# Designing an antibody Fv against ribosomal protein bS6

A binder to this site on small ribosomal subunit protein bS6 from Caminibacter mediatlanticus faces a mixed chemical problem. Methionines and isoleucines on the strands lie among charged residues, beside a loop bearing a tyrosine. Nonpolar surface must be covered without stranding polar groups away from water. All structures and outcomes described here are computational predictions, and none comes from an assay.

Target sequence: MSLRHYETMVIVKPTLTDEEKEAIIDNIKKVISDFKGEVVAVDNIGVRELAYPIEKFERGHYYIIYYKAPAEAVIELERQLRYNEEVLRFMTVKYETKKDIKRWEEMAKNV

Starting Fv: VH: EVQLVESGGGLVQPGGSLRLSCAASGFTISNYGIHWVRQAPGKGLEWVASIVVGDGSTYYADSVKGRFTISADTSKNTAYLQMNSLRAEDTAVYYCARELYVGWAVFAYWGQGTLVTVSS VL: DIQMTQSPSSLSASVGDRVTITCRASQSISSNLAWYQQKPGKAPKLLIYSASTLQSGVPSRFSGSRSGTDFTLTISSLQPEDFATYYCQQAKRLPLTFGQGTKVEIK

Predicted complex (target, then binder):
Amino acid sequence: MSLRHYETMVIVKPTLTDEEKEAIIDNIKKVISDFKGEVVAVDNIGVRELAYPIEKFERGHYYIIYYKAPAEAVIELERQLRYNEEVLRFMTVKYETKKDIKRWEEMAKNV
Amino acid sequence: EVQLVESGGGLVQPGGSLRLSCAASGFTISNYGIHWVRQAPGKGLEWVASIVVGDGSTYYADSVKGRFTISADTSKNTAYLQMNSLRAEDTAVYYCARELYVGWAVFAYWGQGTLVTVSS
Amino acid sequence: DIQMTQSPSSLSASVGDRVTITCRASQSISSNLAWYQQKPGKAPKLLIYSASTLQSGVPSRFSGSRSGTDFTLTISSLQPEDFATYYCQQAKRLPLTFGQGTKVEIK
Repeated sequence: MSLRHYETMVIVKPTLTDEEKEAIIDNIKKVISDFKGEVVAVDNIGVRELAYPIEKFERGHYYIIYYKAPAEAVIELERQLRYNEEVLRFMTVKYETKKDIKRWEEMAKNV
Repeated sequence: EVQLVESGGGLVQPGGSLRLSCAASGFTISNYGIHWVRQAPGKGLEWVASIVVGDGSTYYADSVKGRFTISADTSKNTAYLQMNSLRAEDTAVYYCARELYVGWAVFAYWGQGTLVTVSS
Repeated sequence: DIQMTQSPSSLSASVGDRVTITCRASQSISSNLAWYQQKPGKAPKLLIYSASTLQSGVPSRFSGSRSGTDFTLTISSLQPEDFATYYCQQAKRLPLTFGQGTKVEIK
């Protein structure tokens, strides 16, 4: 099937080691590739102080993953993120119109 | 498409109560902080209350603490602001807002606002 | 609490002018500052976040900068659709606070 344009933001616990964070990102890439998707960019935003606590954490490490994938990949990815205790929040946006896809391409390019 | 639609505003006497609703579509509120910001006629913006829907934490401006209660119903994808013991100075347009990124409290999405008028 | 002092409170300018609006935080907020545009009868619209990052869909004539606790919104060439009230907002911590606003009027 045709690949759709997605953005998934993931917030992980700031107390994780670099290796643990890399393992989470590598698993995201693996899920996407298992469904014949393509990760276009990974924006490692880094650790940010939160304006309000999330699950009692006052900081979080933010990533944004830009990828093309079938919808089934997103379903499985979000299932795995939901059950990962080290993930504080995740959020996926689908880009559908020509205007939105162009904007997605610009954001992914500027990573 | 992300949308927020406020409702429940109106005319109320001092000491009265009113409940505002913020119906969300295009996203699941349980993943975000939802905020109420008000603007008195001819005046600037004032943060009123926030709820972190996922963990249920709530926060209030001192001017409304003890009188207003923010809540959410995830099954309806809707946030609420219960306003009790209303005063004339609570007269304002009330906006609900969603942040750009969860935890940053930068408001990329706003509803159209609902007017609350408190007068005797 | 963090107070945001915005200046000027109003200004008049012509189409094509460069306009600058400043906002000062009462204490360090790092780069946790947003700028909003509000037209009469409408909700605020996010222009800039993180002091200098342009929100998607916002024209490139808008820019933001930071020097310590001083923040500046610049409109490089004012357009007729830019007359509005502009607000800064600190996003460092609760309670969230806004500047008092700057009304930009076209001569």

Residues are numbered sequentially along each chain, without an antibody numbering scheme. In the starting model, the heavy-chain CDR-H3 loop lay against the target's strands and its loop from Leu50 to Ile54, while the light chain reached target Glu49 and Arg103. Each mutant was made from, and compared with, the running best, initially this starting design.

1. The first mutant was heavy-chain Phe27Gln/Gly103Tyr. Phe27, in CDR-H1, had grazed target Met91, while Gly103, in CDR-H3, had hydrogen-bonded through its backbone to the target's Ala51 backbone and Tyr52. The mutant ranked far worse, and no reliable binding mode emerged. A bulky ring may have crowded the target loop, although the edits were not separated.

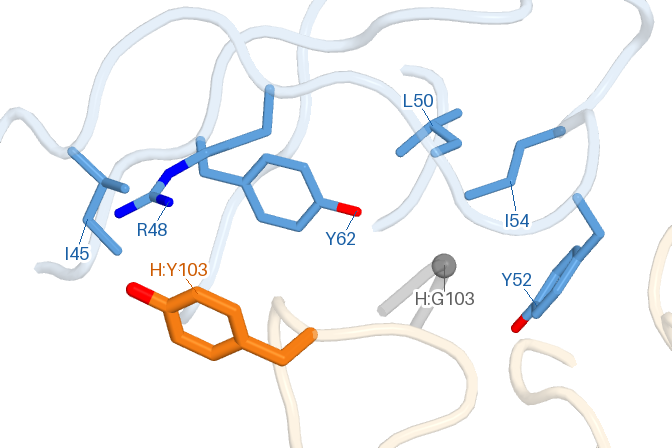
Heavy-chain Gly103Tyr is overlaid on the earlier pose near target Leu50, Tyr52 and Tyr62, with the old residue gray, the new orange and the target blue. These views use one predicted model apiece and draw its polar contacts as dashes; only those that persist from model to model count as bonds in the text.

2. In heavy-chain Tyr59Asp/Tyr101Phe, the original CDR-H2 Tyr59 had rested against target Tyr52, and CDR-H3 Tyr101 against target Met9 and Ile64. This pair underperformed in silico. Asp59 made no lasting contact, whereas Phe101 kept the old partners and added target Ile45 and Tyr62. Heavy-chain Asp55 also gained a salt bridge to target Arg89. Lost aromatic packing at position 59 was a plausible cost, but either edit could have been responsible.

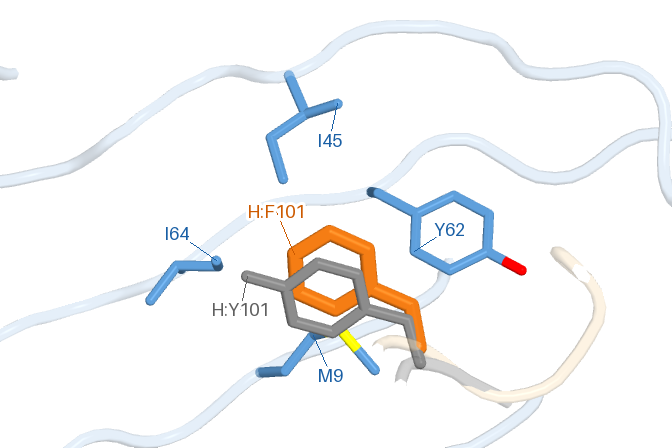
Heavy-chain Tyr101Phe is shown with target Met9, Ile45, Tyr62 and Ile64.

3. Light-chain Leu94Thr replaced a CDR-L3 leucine that had brushed target Ala51 and Tyr52. The mutant ranked worse. Threonine reached only Ala51, though heavy-chain Trp104 gained a hydrogen bond to target Tyr62. The shorter, more polar side chain perhaps sheltered the target loop less well, but such faint contacts offer only a weak explanation.

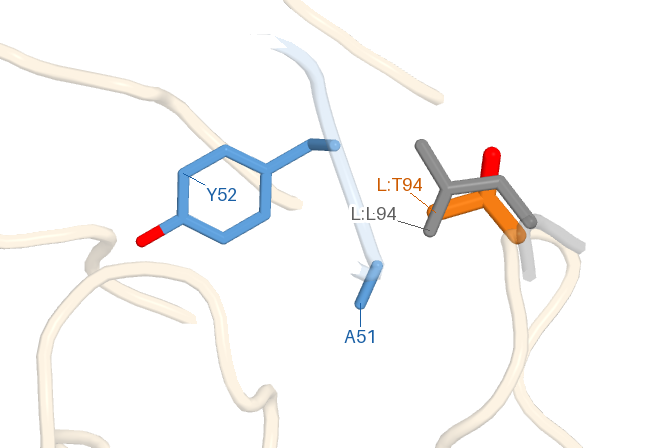
Light-chain Leu94Thr is shown with target Ala51 and Tyr52.

4. Light-chain Ser56Gln lengthened a CDR-L2 residue that had touched and hydrogen-bonded to Arg103 on a target helix. The ranking was essentially unchanged, and the edit was not kept. Glutamine gave up the hydrogen bond but lay against target Arg103 and Met107, and heavy-chain Asp55 paired with target Arg89. Either the gains offset the loss or this helix contact mattered little.

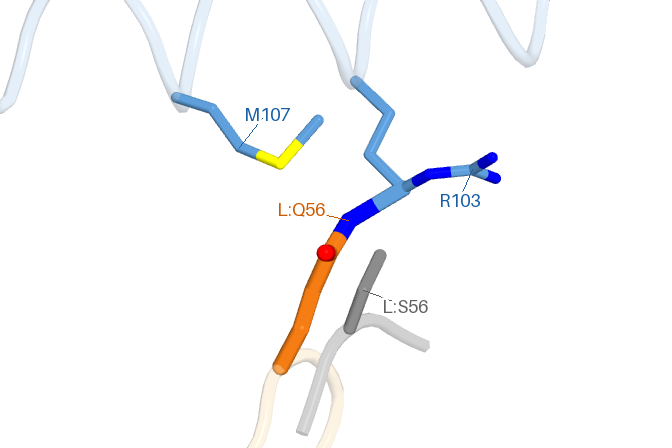
Light-chain Ser56Gln is shown with target Arg103 and Met107.

5. Heavy-chain His35Lys altered a CDR-H1 residue in marginal contact with target Tyr52. It underperformed in silico. Lysine touched the tyrosine just as lightly, and heavy-chain Val102 lost contact with target Arg89. Position 35 usually faces inward beneath CDR-H3, so a flexible, charged side chain may have unsettled that loop.

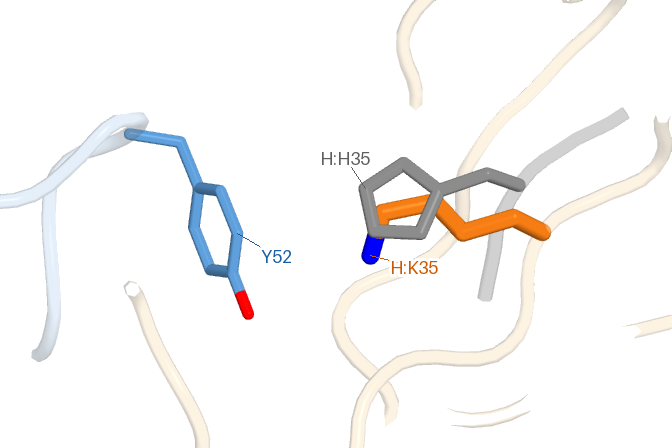
Heavy-chain His35Lys is shown with target Tyr52.

6. Heavy-chain Val102Pro changed a CDR-H3 valine that had packed against target Tyr52, Ile54 and Arg89, with its backbone hydrogen-bonded to target Tyr62. The mutant ranked better and became the running best. Proline kept the hydrogen bond and the Arg89 contact, but exchanged Tyr52 and Ile54 for target Met9 and Met91. Heavy-chain Trp104 lost contact with target Ile45. Proline's compact ring probably suited the pliable methionines, and its restricted backbone may have steadied the loop.

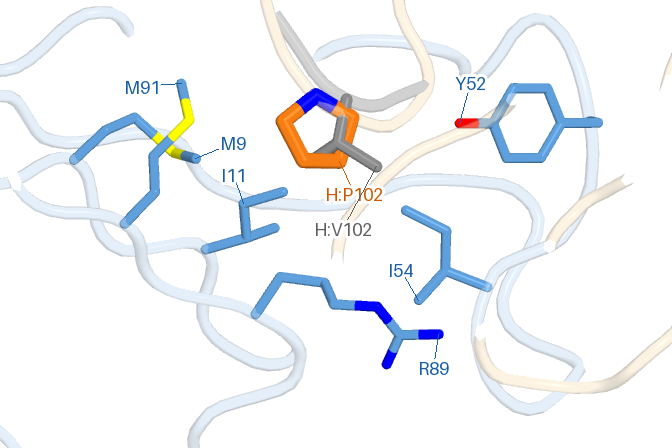
Heavy-chain Val102Pro is shown with target Met9, Tyr52, Ile54, Arg89 and Met91.

7. Heavy-chain Gly103Glu placed an acid where glycine's backbone had bonded to target Ala51 and Tyr52. The result ranked far worse, with no dependable model of the complex. This edit alone was therefore enough to do the damage, presumably by forcing both bulk and charge into a close approach between backbones.

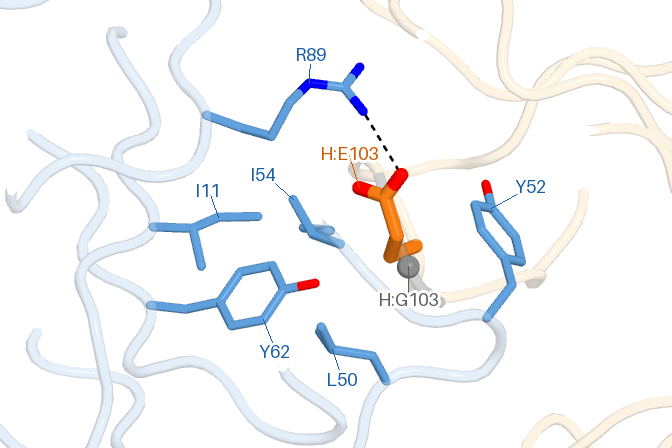
Heavy-chain Gly103Glu is shown with target Leu50, Tyr52, Ile54 and Tyr62.

8. Heavy-chain Gly33Arg added a long, basic side chain in CDR-H1, where the glycine backbone had hydrogen-bonded to target Tyr52. It underperformed in silico by a wide margin. Arginine lay against Tyr52 and bonded to the backbone of target Tyr52 and Pro53. Heavy-chain His35 also bonded to Tyr52, and heavy-chain Trp104 regained target Ile45, but heavy-chain Gly103 lost its hydrogen bond to Tyr52. The added contacts apparently could not pay for disturbing the fit around that tyrosine.

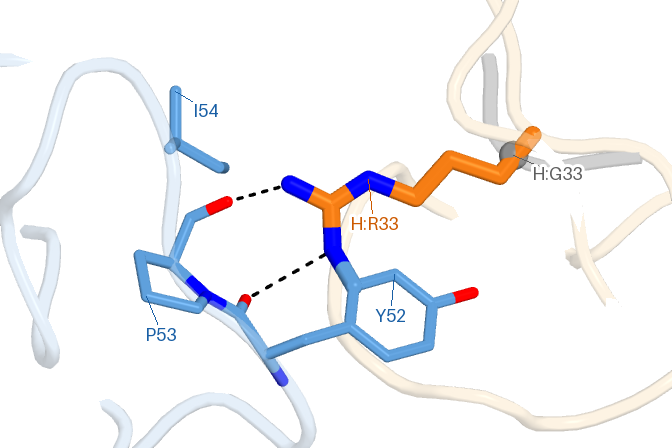
Heavy-chain Gly33Arg is shown with target Tyr52, Pro53 and Ile54.

9. Heavy-chain Glu99Tyr/Tyr101Phe made two changes in CDR-H3. Glu99 had touched and hydrogen-bonded to target Tyr52, and Tyr101 had covered target Met9, Ile64 and Met91. The mutant ranked far worse and could not be placed reliably on the target. Phe101 had been compatible with a defined complex in mutant 2, so suspicion fell on replacing a carboxylate, a good partner for a tyrosine hydroxyl, with a large ring. That edit was not tested alone.

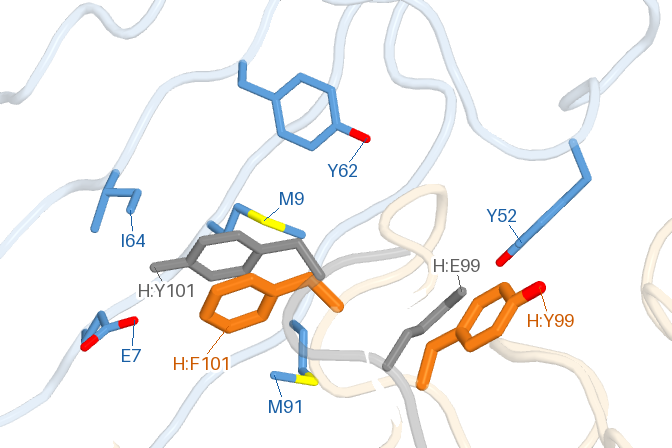
Heavy-chain Glu99Tyr/Tyr101Phe is shown with target Met9, Tyr52, Ile64 and Met91.

10. Light-chain Lys92Arg exchanged the CDR-L3 lysine that had formed a salt bridge with target Glu49. It outperformed the running best in silico and replaced it. Arginine kept the bridge and also packed against Glu49. Light-chain Asn32 gained a hydrogen bond to the Glu49 backbone, light-chain Ser50 bonded to target Arg48, and heavy-chain Trp104 recovered target Ile45. Meanwhile heavy-chain Pro102 lost target Met9 and Arg89, and light-chain Ser56 lost its bond to target Arg103. The broad, flat guanidinium group may have seated the light chain more closely on this strand.

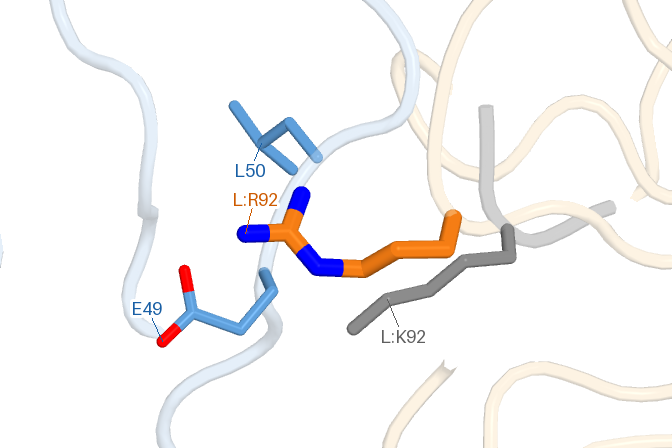
Light-chain Lys92Arg is shown with target Glu49 and Leu50.

11. Heavy-chain Gly103Arg introduced a positive charge at the glycine that still bonded to target Ala51 and Tyr52. The mutant ranked far worse, and its placement on the target was uncertain. Since glutamate had fared similarly, limited room and the cost of burying a charge were likelier causes than the sign of the charge.

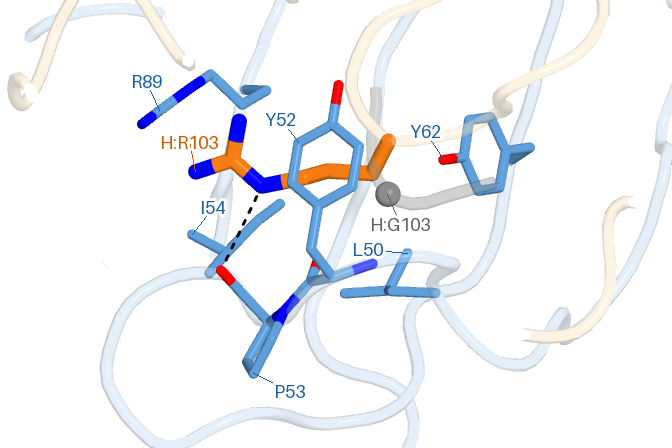
Heavy-chain Gly103Arg is shown with target Leu50, Tyr52, Pro53 and Ile54.

12. Heavy-chain Gly33Ala/Gly54Phe replaced the CDR-H1 glycine whose backbone had bonded to target Tyr52 and a CDR-H2 glycine with no persistent target contact. The pair ranked better, and both edits were carried forward. Ala33 packed against Tyr52 in place of the hydrogen bond, and Phe54 spread across target Tyr52, Ile54 and Arg89. A methyl group seemingly fitted where arginine had been disruptive, while the ring covered surface that heavy-chain Val102 had once touched. The credit could not be divided between them.

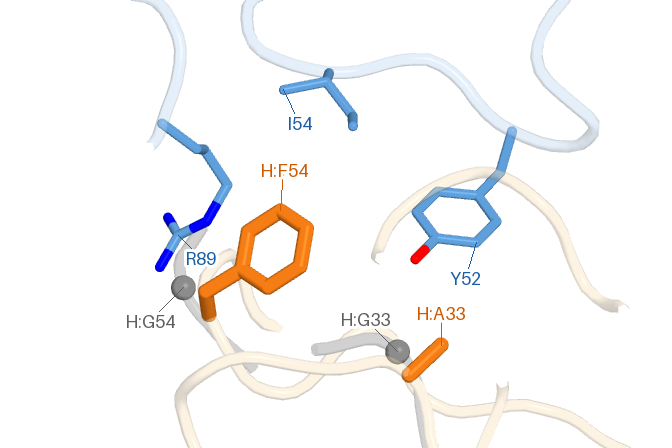
Heavy-chain Gly33Ala/Gly54Phe is shown with target Tyr52, Ile54 and Arg89.

13. Light-chain Arg92Phe removed the charge from the residue that had lain against target Glu49 and formed a salt bridge with it. The mutant ranked about level with the running best, which kept its arginine. Phenylalanine preserved only the packing. Taken with mutant 10, this suggested that a flat surface against Glu49 counted for at least as much as the ion pair.

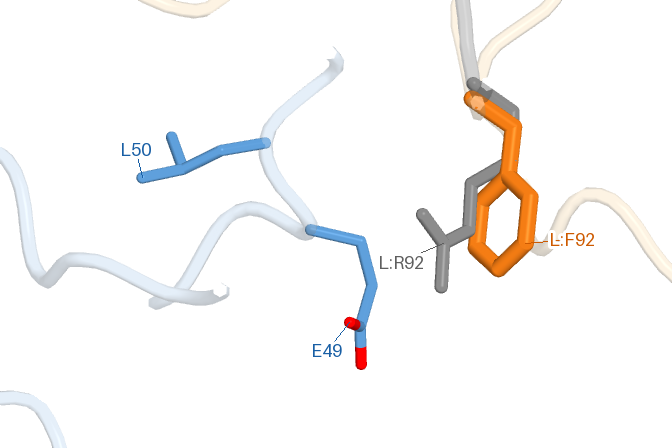
Light-chain Arg92Phe is shown with target Glu49 and Leu50.

14. Heavy-chain Tyr101Phe/Gly103Arg combined two earlier edits. Tyr101 had been resting on target Met9, Ile45 and Ile64, and Gly103 retained its backbone bonds to target Ala51 and Tyr52. The combination underperformed heavily in silico and yielded no trustworthy complex. Arginine alone had done the same in mutant 11, so little could be learned about Phe101.

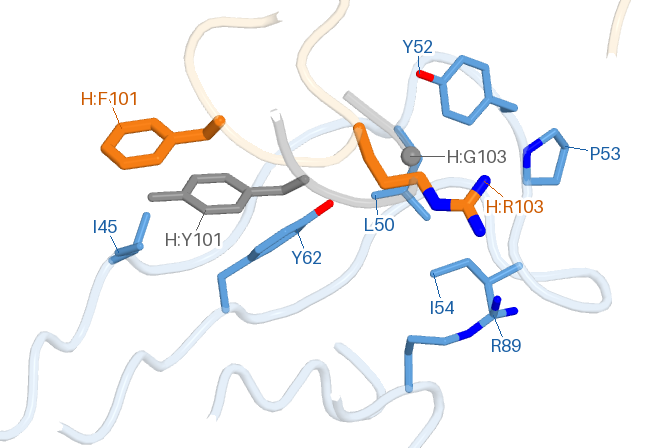
Heavy-chain Tyr101Phe/Gly103Arg is shown with target Ile45, Leu50, Tyr52 and Tyr62.

15. Heavy-chain Pro102Tyr enlarged the residue that now sat on target Met9 and Met91 and bonded through its backbone to target Tyr62. It ranked worse. Tyrosine kept that bond but left the methionines, reaching target Ile11, Tyr52, Ile54 and Arg89 and hydrogen-bonding to Arg89. Heavy-chain Phe54 lost target Tyr52 and Ile54. The two rings appeared to compete for one patch, and any stiffening from proline was also forfeited.

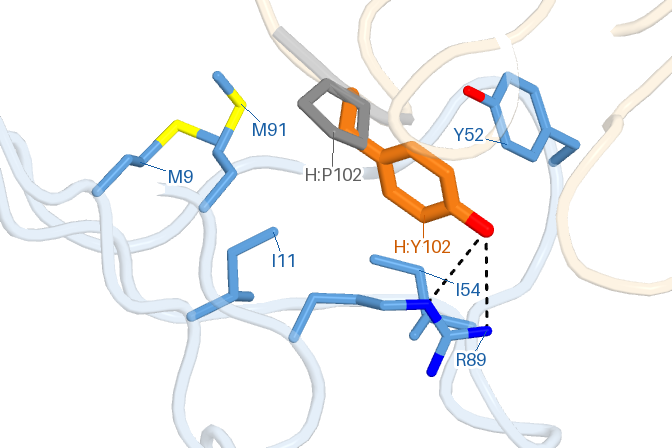
Heavy-chain Pro102Tyr is shown with target Met9, Ile11, Tyr52, Ile54, Arg89 and Met91.

16. Heavy-chain Gly103Phe put a nonpolar ring on the residue whose backbone bonded to target Ala51 and Tyr52. The mutant underperformed in silico, though less severely than the other mutants at this position. The backbone bonds survived, and the ring met target Leu50, Tyr52, Pro53 and Ile54, but heavy-chain Phe54 again lost Tyr52 and Ile54. Nonpolar bulk could apparently be accommodated, at the price of displacing a neighbor.

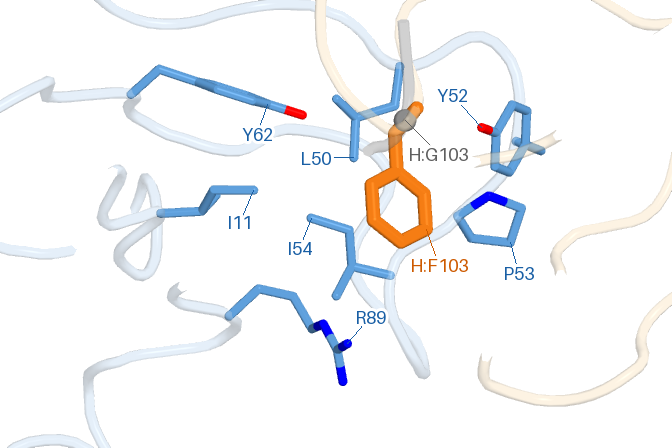
Heavy-chain Gly103Phe is shown with target Leu50, Tyr52, Pro53 and Ile54.

17. Heavy-chain Asn31Thr was combined with light-chain Asn32Gln. The former asparagine had packed against target Met91, and the latter had touched target Arg48 and hydrogen-bonded to the backbone of target Glu49. This mutant ranked worse. Thr31 only skimmed Met91, while Gln32 kept the old interactions and added packing against Glu49. Thinner cover of the methionine or the longer, more mobile amide could have been the cause.

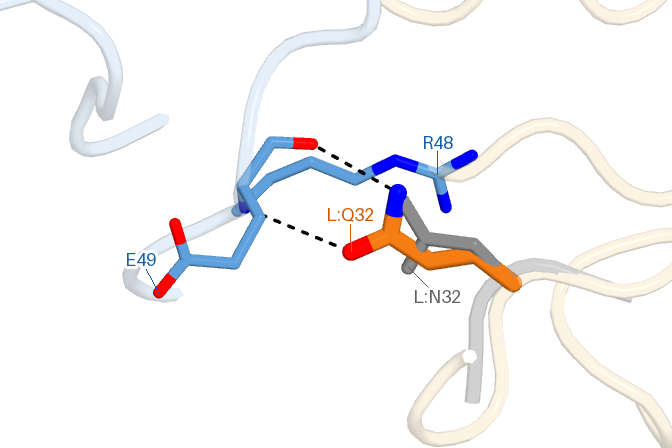
Light-chain Asn32Gln is shown with target Arg48 and Glu49.

The best design overall was mutant 12, carrying heavy-chain Gly33Ala/Gly54Phe/Val102Pro and light-chain Lys92Arg. It ranked far better than the starting design, and its interface was predicted with confidence.

Final Fv: VH: EVQLVESGGGLVQPGGSLRLSCAASGFTISNYAIHWVRQAPGKGLEWVASIVVFDGSTYYADSVKGRFTISADTSKNTAYLQMNSLRAEDTAVYYCARELYPGWAVFAYWGQGTLVTVSS VL: DIQMTQSPSSLSASVGDRVTITCRASQSISSNLAWYQQKPGKAPKLLIYSASTLQSGVPSRFSGSRSGTDFTLTISSLQPEDFATYYCQQARRLPLTFGQGTKVEIK

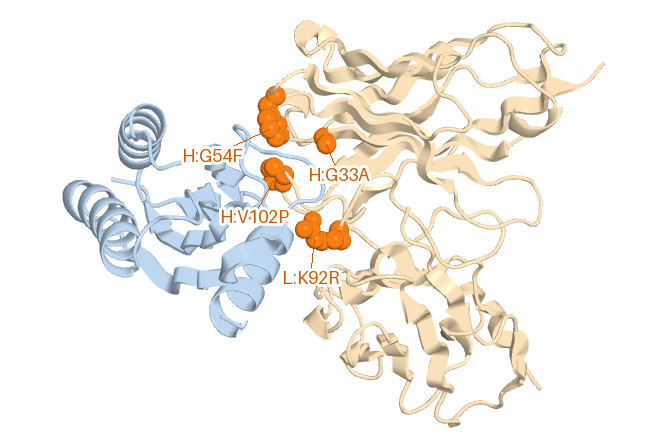
The final complex is shown with the target pale blue, the binder pale orange and the side chains that differ from the start as orange spheres.

The predictions favored a binder that enclosed target Tyr52. Heavy-chain Glu99 supplied a hydrogen bond, while heavy-chain Ala33, Val52, Phe54 and Tyr59 supplied packing, with Phe54 extending to target Ile54 and Arg89. Heavy-chain position 103 did best as glycine, its backbone bonded to the target loop. On the target's strands, the models favored a compact proline at heavy-chain 102 against Met9 and Met91, flanked by the aromatic heavy-chain Tyr101 and Trp104, which between them covered target Met9, Ile45, Arg48, Tyr62 and Ile64. Target Arg48 and Glu49 suited small hydrogen-bonding residues at light-chain 32 and 50 and a flat side chain, arginine or phenylalanine, at light-chain 92.

The predictions disfavored replacing heavy-chain Gly103, especially with a charged residue, placing long basic side chains at heavy-chain 33 or 35, and trading light-chain Leu94 for threonine. They also argued against extra rings that competed with heavy-chain Phe54, since new contacts brought no predicted benefit when they displaced the existing fit around target Tyr52.